Substitutions in an antibody Fv against an ArsR family transcriptional regulator

The target is an ArsR family transcriptional regulator, or possibly one domain of it: MHEDVEEKIVCLLEEILKWIRFQGWRNVKDVLIDVLTDDLSKLIYHYSDGRSSREIAQKVSVSHVTVLRYWRKWAKVGIVEPIRVGGGTRYRKMFELEDFGIEVPEMEKEAEA

The starting Fv, with its heavy chain (HC) and light chain (LC) each numbered sequentially: VH: EVKLLESGPGLVQPSQTLSLTCTVSGFSLTDHEVSWVRQPPGKGLEWIAAIRGKGKKYYNSALKSRLSINRDTSKSQVFLKMNSLQTEDTAIYFCTRNHYYTPFVYWGPGTMVTVSS VL: DIQMTQSPPSLSASLGDKVTITCQASQDVIFSLAWYQQKPGKAPRQLIRYADELALGTPSRFSGSGSGRDFSFSISNVASEDIASYYCLQHSRGYTFGAGTKLEIK

Backbone model:
């Protein structure tokens, strides 16, 4: 009797959690679209998977300072999380762009000059 | 060395269709994005259209209904068509190589297009 | 679409002066803002990328700063070869050039 009620409550809470996650999903997508507005930002975000800023910069063919500027912005917005590796801090993406229907652009070769 | 060169009709009449060609050398169109940018005499720069290395096309929203960008990668040529020309479309038309990190670094010399009766 | 308000539309400067040009975006462009120099009859030349990075070959007397919506471009020790028009470009959401600033030497 009491165990049946508790199981019902857990099921209802799980249903509520599903709907809360569904609402949060839309909010996350809206934030990602608002902040990741161009191909470069999407590429840097996609490759922020535990790699160093210098590894990302080399991969995407940008300055590592540009990567750090994006990480700082994204940390304030709340779409990356700090991770500690060796004696430093890196930032890792909290979301996969593909999960939100955001296409990861193809890399193009570096423009010279 | 990277080069871009525009060619076009020079003088056209209102309501006609503008056809421009950008011939490139020193790089492959399949590896790099090319854009068109125009500049009316004595005025500022306006981006018009782009075609990416993989072929995706982008247009300035205010002009999109009148524009078509295409290319022939085997001839290293990018084409711009603009229909329903008006006198306000009089400008120097540039083609330029774009990149998501280094936008608009390499430019052609531009070609003057005058839309006049 | 993002509007770019560039000020002033023209400047007169003496050789050796410091001049400053500003661009304001109608929306947050973060730091995707470049500066171009255009001499009469020529194509634009990129001087500054990502608000404050000098493009290759840009003299150090040129500088840029800003983020978000408000950006500045400065020329220290203005020289005669700096006679040109200057344009900002936002490339965060599409591509929008400022209206330009014409620099003259008096």
């Amino acid at each position: 009797m009491h165990e049946d009620v508790e199981e019902k409550i857990v099921c209802l809470l799980e249903e509520i959690l599903k709907w809360i996650r569904f609402q949060g999903w839309r909010n996350v997508k809206d934030v990602l679209i608002d902040v990741l507005t161009d191909d470069l930002s999407k590429l840097i975000y996609h490759y922020s998977d535990g790699r160093s800023s210098r590894e990302i910069a080399q991969k995407v063919s940008v300055s590592h300072v540009t990567v750090l500027r994006y990480w700082r912005k994204w940390a304030k917005v709340g779409i990356v999380e700090p991770i500690r590796v060796g004696g430093g801090t890196r930032y890792r993406k909290m979301f996969e762009l593909e999960d939100f229907g955001i296409e990861v652009p193809e890399m193009e070769k570096e423009a010279e000059a | 060395e990277v080069k871009l060169l525009e060619s076009g009709p020079g003088l056209v009449q209102p309501s006609q269709t503008l056809s421009l060609t950008c011939t490139v050398s020193g790089f492959s169109l399949t590896d790099h994005e090319v854009s068109w940018v125009r500049q009316p005499p004595g005025k500022g720069l306006e981006w018009i259209a782009a075609i990416r290395g993989k072929g995706k096309k982008y247009y300035n929203s205010a002009l999109k209904s009148r524009l078509s960008i295409n290319r022939d990668t085997s001839k290293s040529q990018v084409f711009l068509k603009m229909n329903s020309l008006q006198t306000e479309d009089t400008a120097i038309y540039f083609c330029t190589r774009n990149h998501y990190y280094t936008p608009f670094v390499y430019w052609g010399p531009g070609t003057m297009v005058t839309v006049s009766s | 679409d993002i509007q770019m308000t560039q000020s002033p539309p023209s400047l007169s400067a003496s050789l050796g002066d410091k001049v400053t040009i500003t661009c304001q975006a109608s929306q947050d462009v973060i730091f995707s803002l470049a500066w171009y120099q255009q001499k009469p009859g020529k194509a634009p030349r990129q001087l500054i990328r990502y608000a404050d990075e000098l493009a290759l070959g840009t003299p150090s007397r040129f500088s840029g700063s800003g983020s978000g919506r408000d950006f500045s471009f400065s020329i220290s020790n203005v020289a005669s070869e700096d006679i040109a028009s200057y344009y900002c470009l936002q490339h965060s959401r599409g591509y929008t050039f400022g209206a330009g600033t014409k620099l003259e030497i008096k």

All structures and binding outcomes here come from computation, and none from experiment.

What does HC H99R, in CDR-H3, do to the starting design? The modelled interface improves. H99 lay against target E108 and A111 and hydrogen-bonded to the backbone of target K109, whereas the arginine only grazes E108. The pose shifts, however: HC H32 moves from K109 to E108, HC K54 gains a salt bridge with target E106, and HC E33 no longer sits near the like charge of E108. The benefit probably comes from a better arrangement along this acidic stretch. H99R is carried forward in the running best.

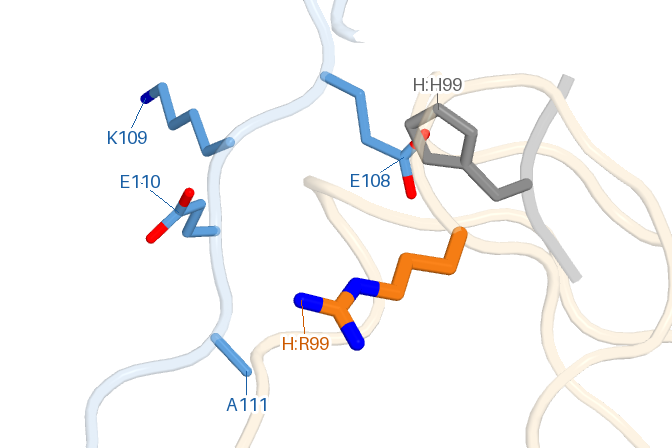
HC H99R with target E108, K109, E110 and A111; in the close-ups, the old side chain is gray, the new one orange and the target's residues blue. Throughout, dashed lines are the polar contacts of just the one model drawn; the text counts only contacts that most of the models share.

How does HC Y101Q, also in CDR-H3, compare with the running best? The calculation rates them about equally. In the shifted pose, Y101 rests on target L40, L43, V60, M107 and E108 and hydrogen-bonds with E108. Glutamine keeps L40 and L43 and adds target D39. HC H32 and R97 lose their bonds to E108, while LC E53 gains one to target S63. The ring therefore seems dispensable, but the substitution is not kept.

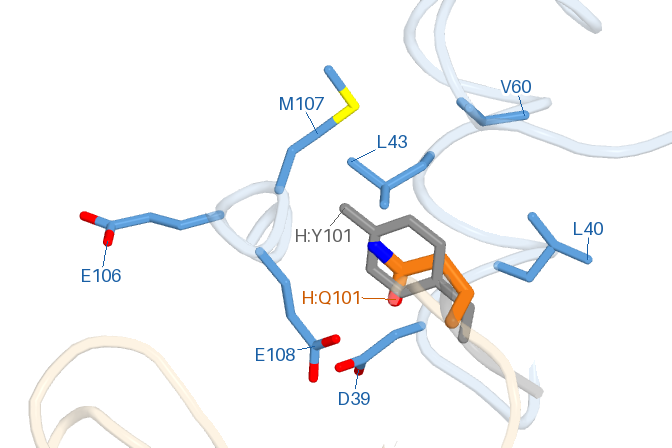
HC Y101Q with target D39, L40, L43, V60, M107 and E108.

What happens with LC Y50K, in CDR-L2? By the model, this variant is far less likely to bind. Y50 sits against target L40 and T66, and its backbone hydrogen-bonds to target R69. The lysine variant yields no reliable pose, so its contacts are unknown. A flexible, charged side chain may be a poor replacement for a ring beside a leucine and an arginine. Tyrosine stays.

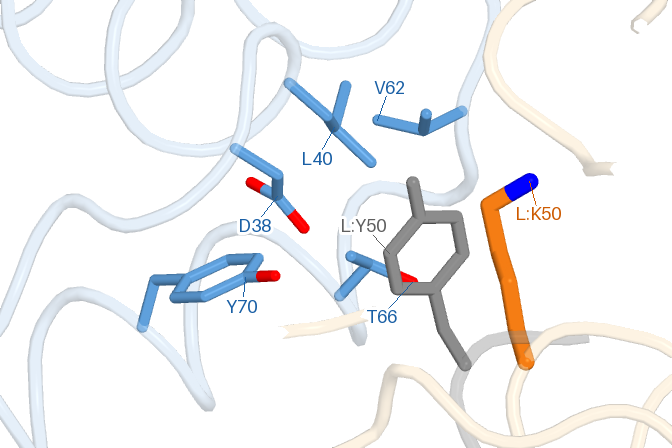
LC Y50K with target D38, L40, V62, T66 and Y70.

What is the effect of HC K54G, in CDR-H2? It is expected to reduce affinity sharply. K54 lies along target E106 and forms a salt bridge with it, and with glycine the model cannot place the antibody with confidence. Losing the charge pair is a plausible cause, although glycine could also loosen the loop. The running best keeps its lysine.

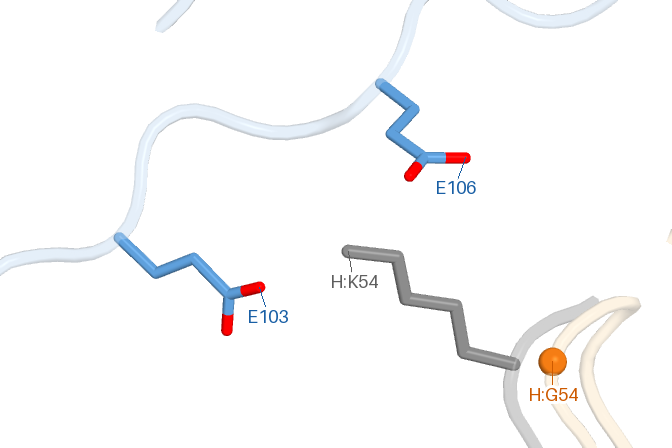
HC K54G with target E103 and E106.

Next comes LC F31V, in CDR-L1: how does it fare? The modelled interface deteriorates. F31 spans target R69, Y70 and K73, while the shorter valine reaches only R69 and Y70. LC I30 and S32 pick up contacts with Y70, but HC R97 and Y101 lose bonds to target E108. The broad ring appears better suited to covering a tyrosine and the long stems of basic side chains, and it is retained.

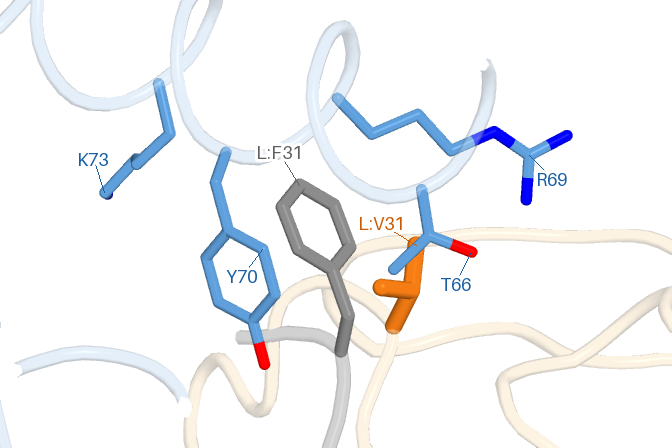
LC F31V with target T66, R69, Y70 and K73.

How does the model respond to LC S92Y, in CDR-L3? The substitution is strongly disfavored. S92 hydrogen-bonds to target T37 through both its backbone and its side chain, and the tyrosine version has no dependable pose. A site that suits a small hydroxyl group may lack room for a ring. The running best is unchanged.

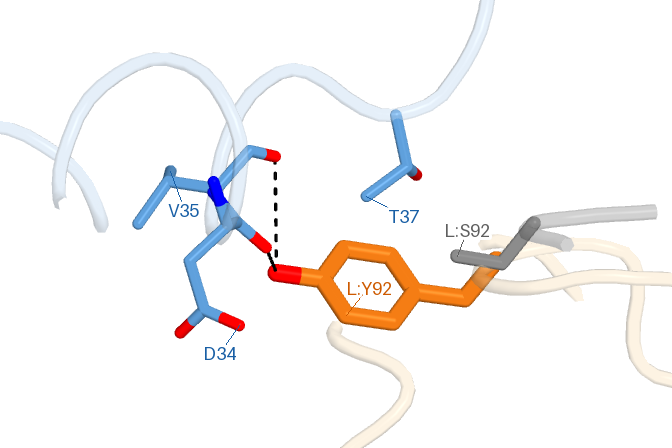
LC S92Y with target D34, V35 and T37.

Back in CDR-H3, what does HC Y101N bring? The modelled interface improves greatly. Asparagine gives up the tyrosine's packing across target L40, L43, V60, M107 and E108, and instead hydrogen-bonds to the backbone of target V60 and S61. Its neighbor HC Y100 gains packing on L43 and hydrogen bonds to the backbone of L40 and V60. The salt bridges from HC D31 to target K109 and from HC K54 to target E106 are lost.

A likely reading is that the short amide fits the target backbone while leaving the hydrophobic patch to Y100. Glutamine, one carbon longer, sat on part of that patch and gave no gain. Y101N joins H99R in the running best.

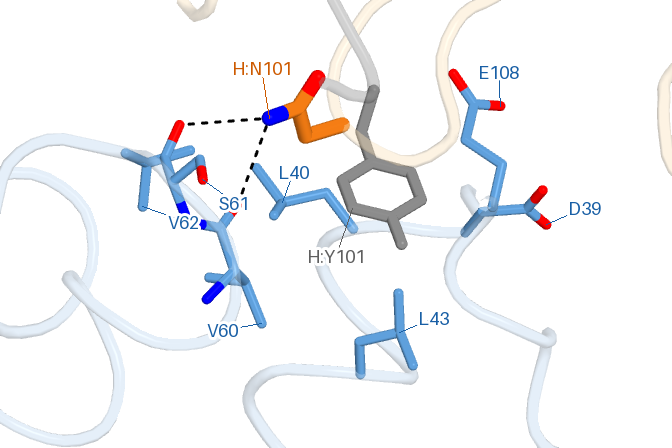
HC Y101N with target L40, L43, V60, S61, V62 and E108.

Where does LC E53Y, in CDR-L2, leave the design? Predicted affinity falls steeply. E53 lies against target V62 and S63 and hydrogen-bonds to the S63 backbone and to target T66. No trustworthy pose emerges with tyrosine. A carboxylate can accept hydrogen bonds from neighboring donors in a way that a bulky phenol probably cannot copy here. The substitution is dropped.

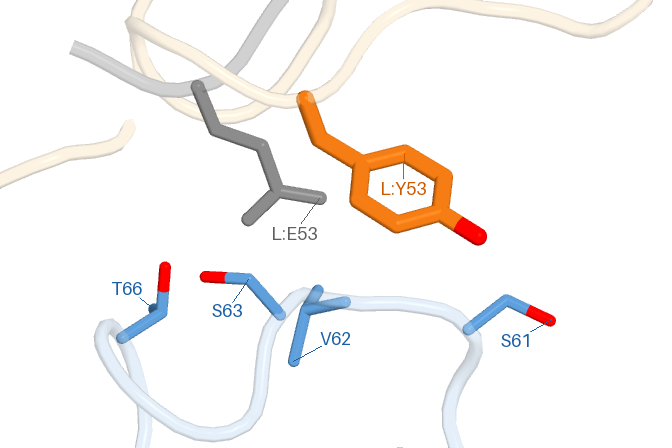
LC E53Y with target S61, V62, S63 and T66.

What about LC S92T, in CDR-L3? The calculation strongly disfavors it. In the current pose, S92 only brushes target T37, and threonine does the same. Elsewhere, LC I30 loses contact with target V35, LC F31 with target K73, and HC Y100 loses its backbone bond to target E108. The local contacts do not explain so large a drop. Taken with the tyrosine result, it suggests that this position tolerates little added bulk, and serine remains.

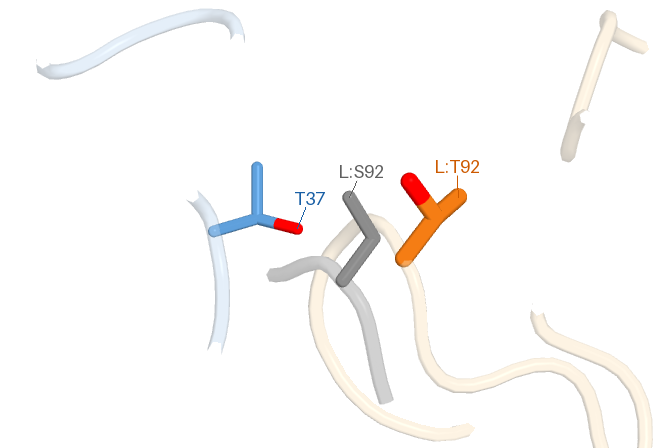
LC S92T with target T37.

How does HC Y100L, in CDR-H3, turn out? The modelled interface deteriorates markedly. Y100 covers target L43, V60, M107 and E108 and makes hydrogen bonds with L40, V60 and E108. Leucine keeps the backbone bond to E108 but rests on target S61, away from the hydrophobic patch. HC N101 loses its bond to V60 and HC R97 its salt bridge with target E110, although HC D31 and H32 regain contact with target K109. Hydrophobicity alone seems insufficient here, so Y100 is retained.

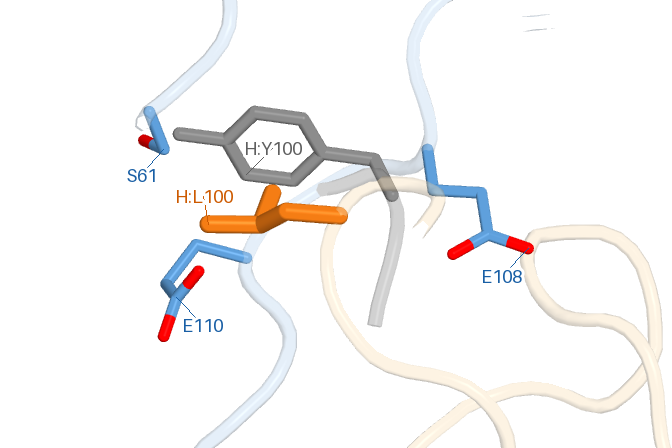
HC Y100L with target S61, E108 and E110, the old binder laid onto the new pose.

What follows from LC Y50Q, in CDR-L2? The design becomes less likely to bind, by the model. Glutamine preserves the tyrosine's hydrogen bonds to target D38 and R69 and its packing on target L40 and T66, and it adds contacts with target Y70. HC Y100, however, loses its backbone bond to L40. A longer set of contacts need not mean a better fit: since lysine was also disfavored, the rigid ring may be what matters. The running best keeps Y50.

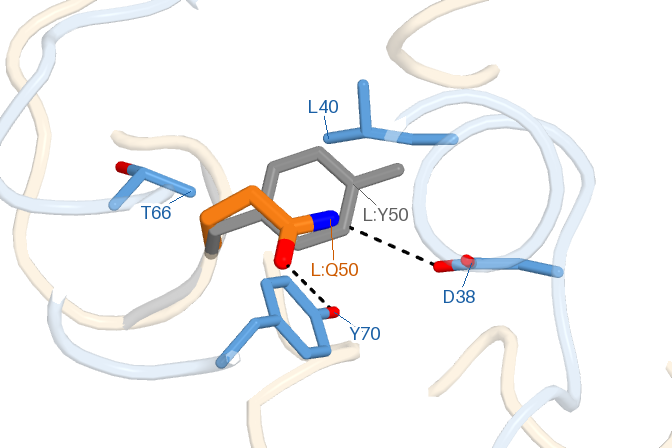
LC Y50Q with target D38, L40, T66 and Y70.

What does the framework substitution LC R49M do? A large loss of affinity is expected. R49 hydrogen-bonds to the backbone of target S61 and lies against target V62. Methionine hardly reaches either, and the salt bridge from HC R97 to target E110 disappears. Methionine has no side-chain donor for a backbone carbonyl, which may account for the loss. Arginine stays in place.

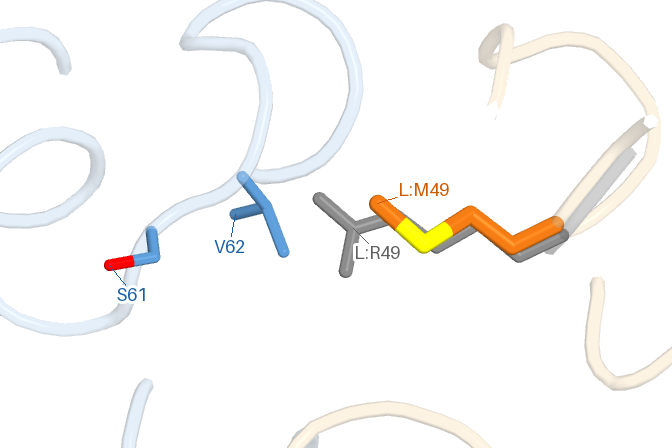
LC R49M with target S61 and V62.

How does HC Y100F, in CDR-H3, measure up? The modelled interface is about as good as before. Phenylalanine still covers target L43, V60 and M107, though the tyrosine's hydrogen bonds and its contact with target E108 are gone, and LC R49 slips off target V62. Set beside the leucine result, this points to the aromatic ring as the important feature and the hydroxyl as optional. With nothing gained, the running best keeps tyrosine.

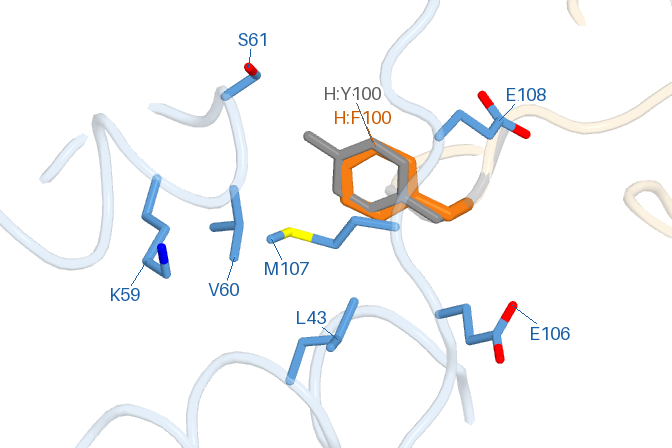
HC Y100F with target L43, V60, S61, M107 and E108.

What is the outcome of LC E53S, in CDR-L2? Binding becomes much less likely in the model. The glutamate's contacts with target V62, S63 and T66 cannot be compared with the serine's, because this variant has no convincing pose. Serine can hydrogen-bond, but it is short and uncharged. With both a larger and a smaller neutral residue disfavored, glutamate's reach and charge may both count, and E53 is kept.

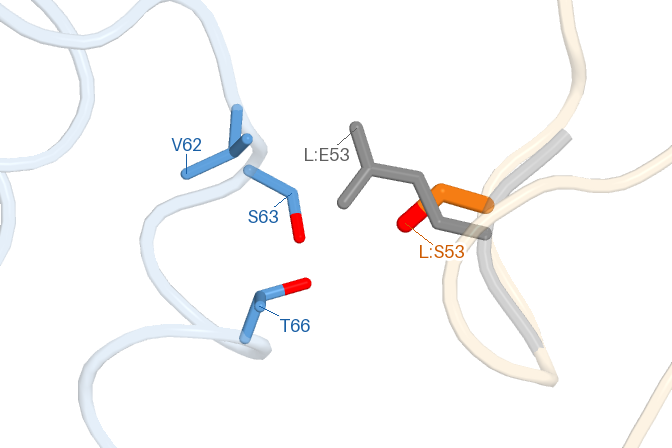
LC E53S with target V62, S63 and T66.

What comes of HC Y106F, at the end of CDR-H3? The calculation shows no real preference. Y106 only skims target E110, and phenylalanine makes no consistent contact with the target. HC Y100 loses its backbone bonds to target L40 and E108 without an evident penalty. Position 106 appears peripheral in this pose, and the substitution is not adopted.

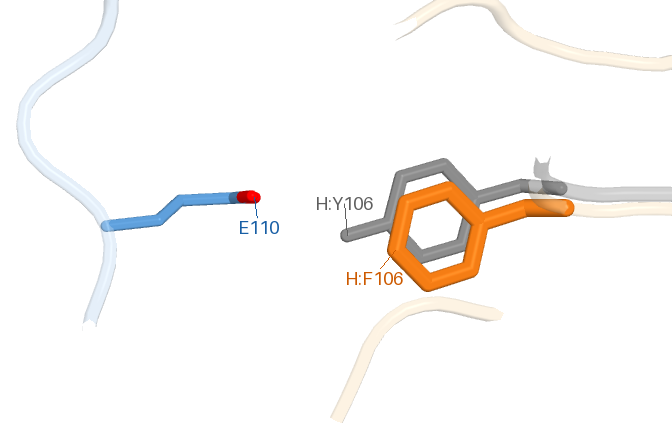
HC Y106F with target E110.

What does LC S32P, in CDR-L1, change? It is expected to enhance affinity. Serine hydrogen-bonds to target D38, whereas proline packs against that residue, and HC R99 gains a hydrogen bond to the backbone of target E108. Proline restricts the backbone and may hold the loop in a suitable shape, though the contacts cannot confirm this. S32P enters the running best.

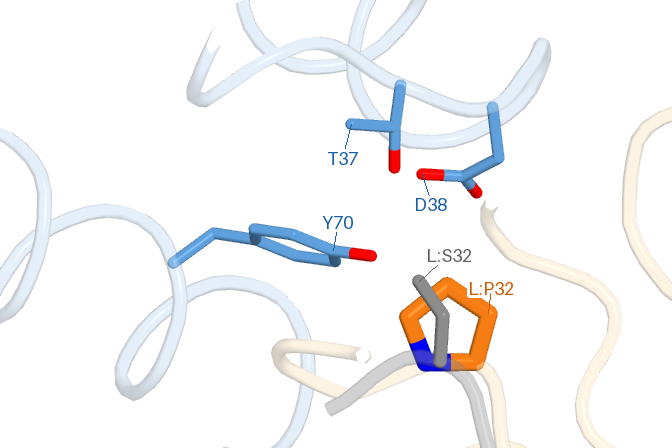
LC S32P with target T37, D38 and Y70.

The best design overall carries HC H99R/Y101N and LC S32P. Its interface is confidently modelled, and it is predicted to be far more likely to bind than the starting Fv.

Its sequence is: VH: EVKLLESGPGLVQPSQTLSLTCTVSGFSLTDHEVSWVRQPPGKGLEWIAAIRGKGKKYYNSALKSRLSINRDTSKSQVFLKMNSLQTEDTAIYFCTRNRYNTPFVYWGPGTMVTVSS VL: DIQMTQSPPSLSASLGDKVTITCQASQDVIFPLAWYQQKPGKAPRQLIRYADELALGTPSRFSGSGSGRDFSFSISNVASEDIASYYCLQHSRGYTFGAGTKLEIK

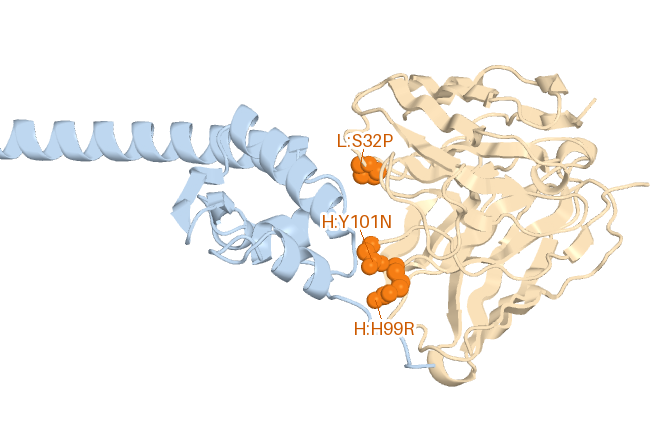
The final complex, with the target pale blue, the binder pale orange and the side chains that differ from the start shown as orange spheres.

What, then, does this target want from a binder? The predictions favor an aromatic ring at HC 100, either tyrosine or phenylalanine, over target L43, V60 and M107. Beside it they favor a short amide at HC 101 that bonds to the backbone of target V60 and S61. Basic side chains suit the target's acidic residues: in the final model, HC K54 pairs with target E103 and E106, and HC R97 and R99 with target E110. HC R52, LC D52 and LC R93 form salt bridges with target D39, R69 and D34, respectively, but were never varied.

On the light chain, the predictions favor rings at LC 31, over target R69, Y70 and K73, and at LC 50, against target L40 and T66. They also favor arginine at LC 49 for the target S61 backbone, glutamate at LC 53 for target S63 and T66, proline at LC 32 against target D38, and a small serine at LC 92 beside target T37. By the same calculations, the things to avoid are replacing the rings at HC 100, LC 31 or LC 50 with non-aromatic side chains, removing the charged side chains at HC 54, LC 49 or LC 53, and adding bulk at LC 92.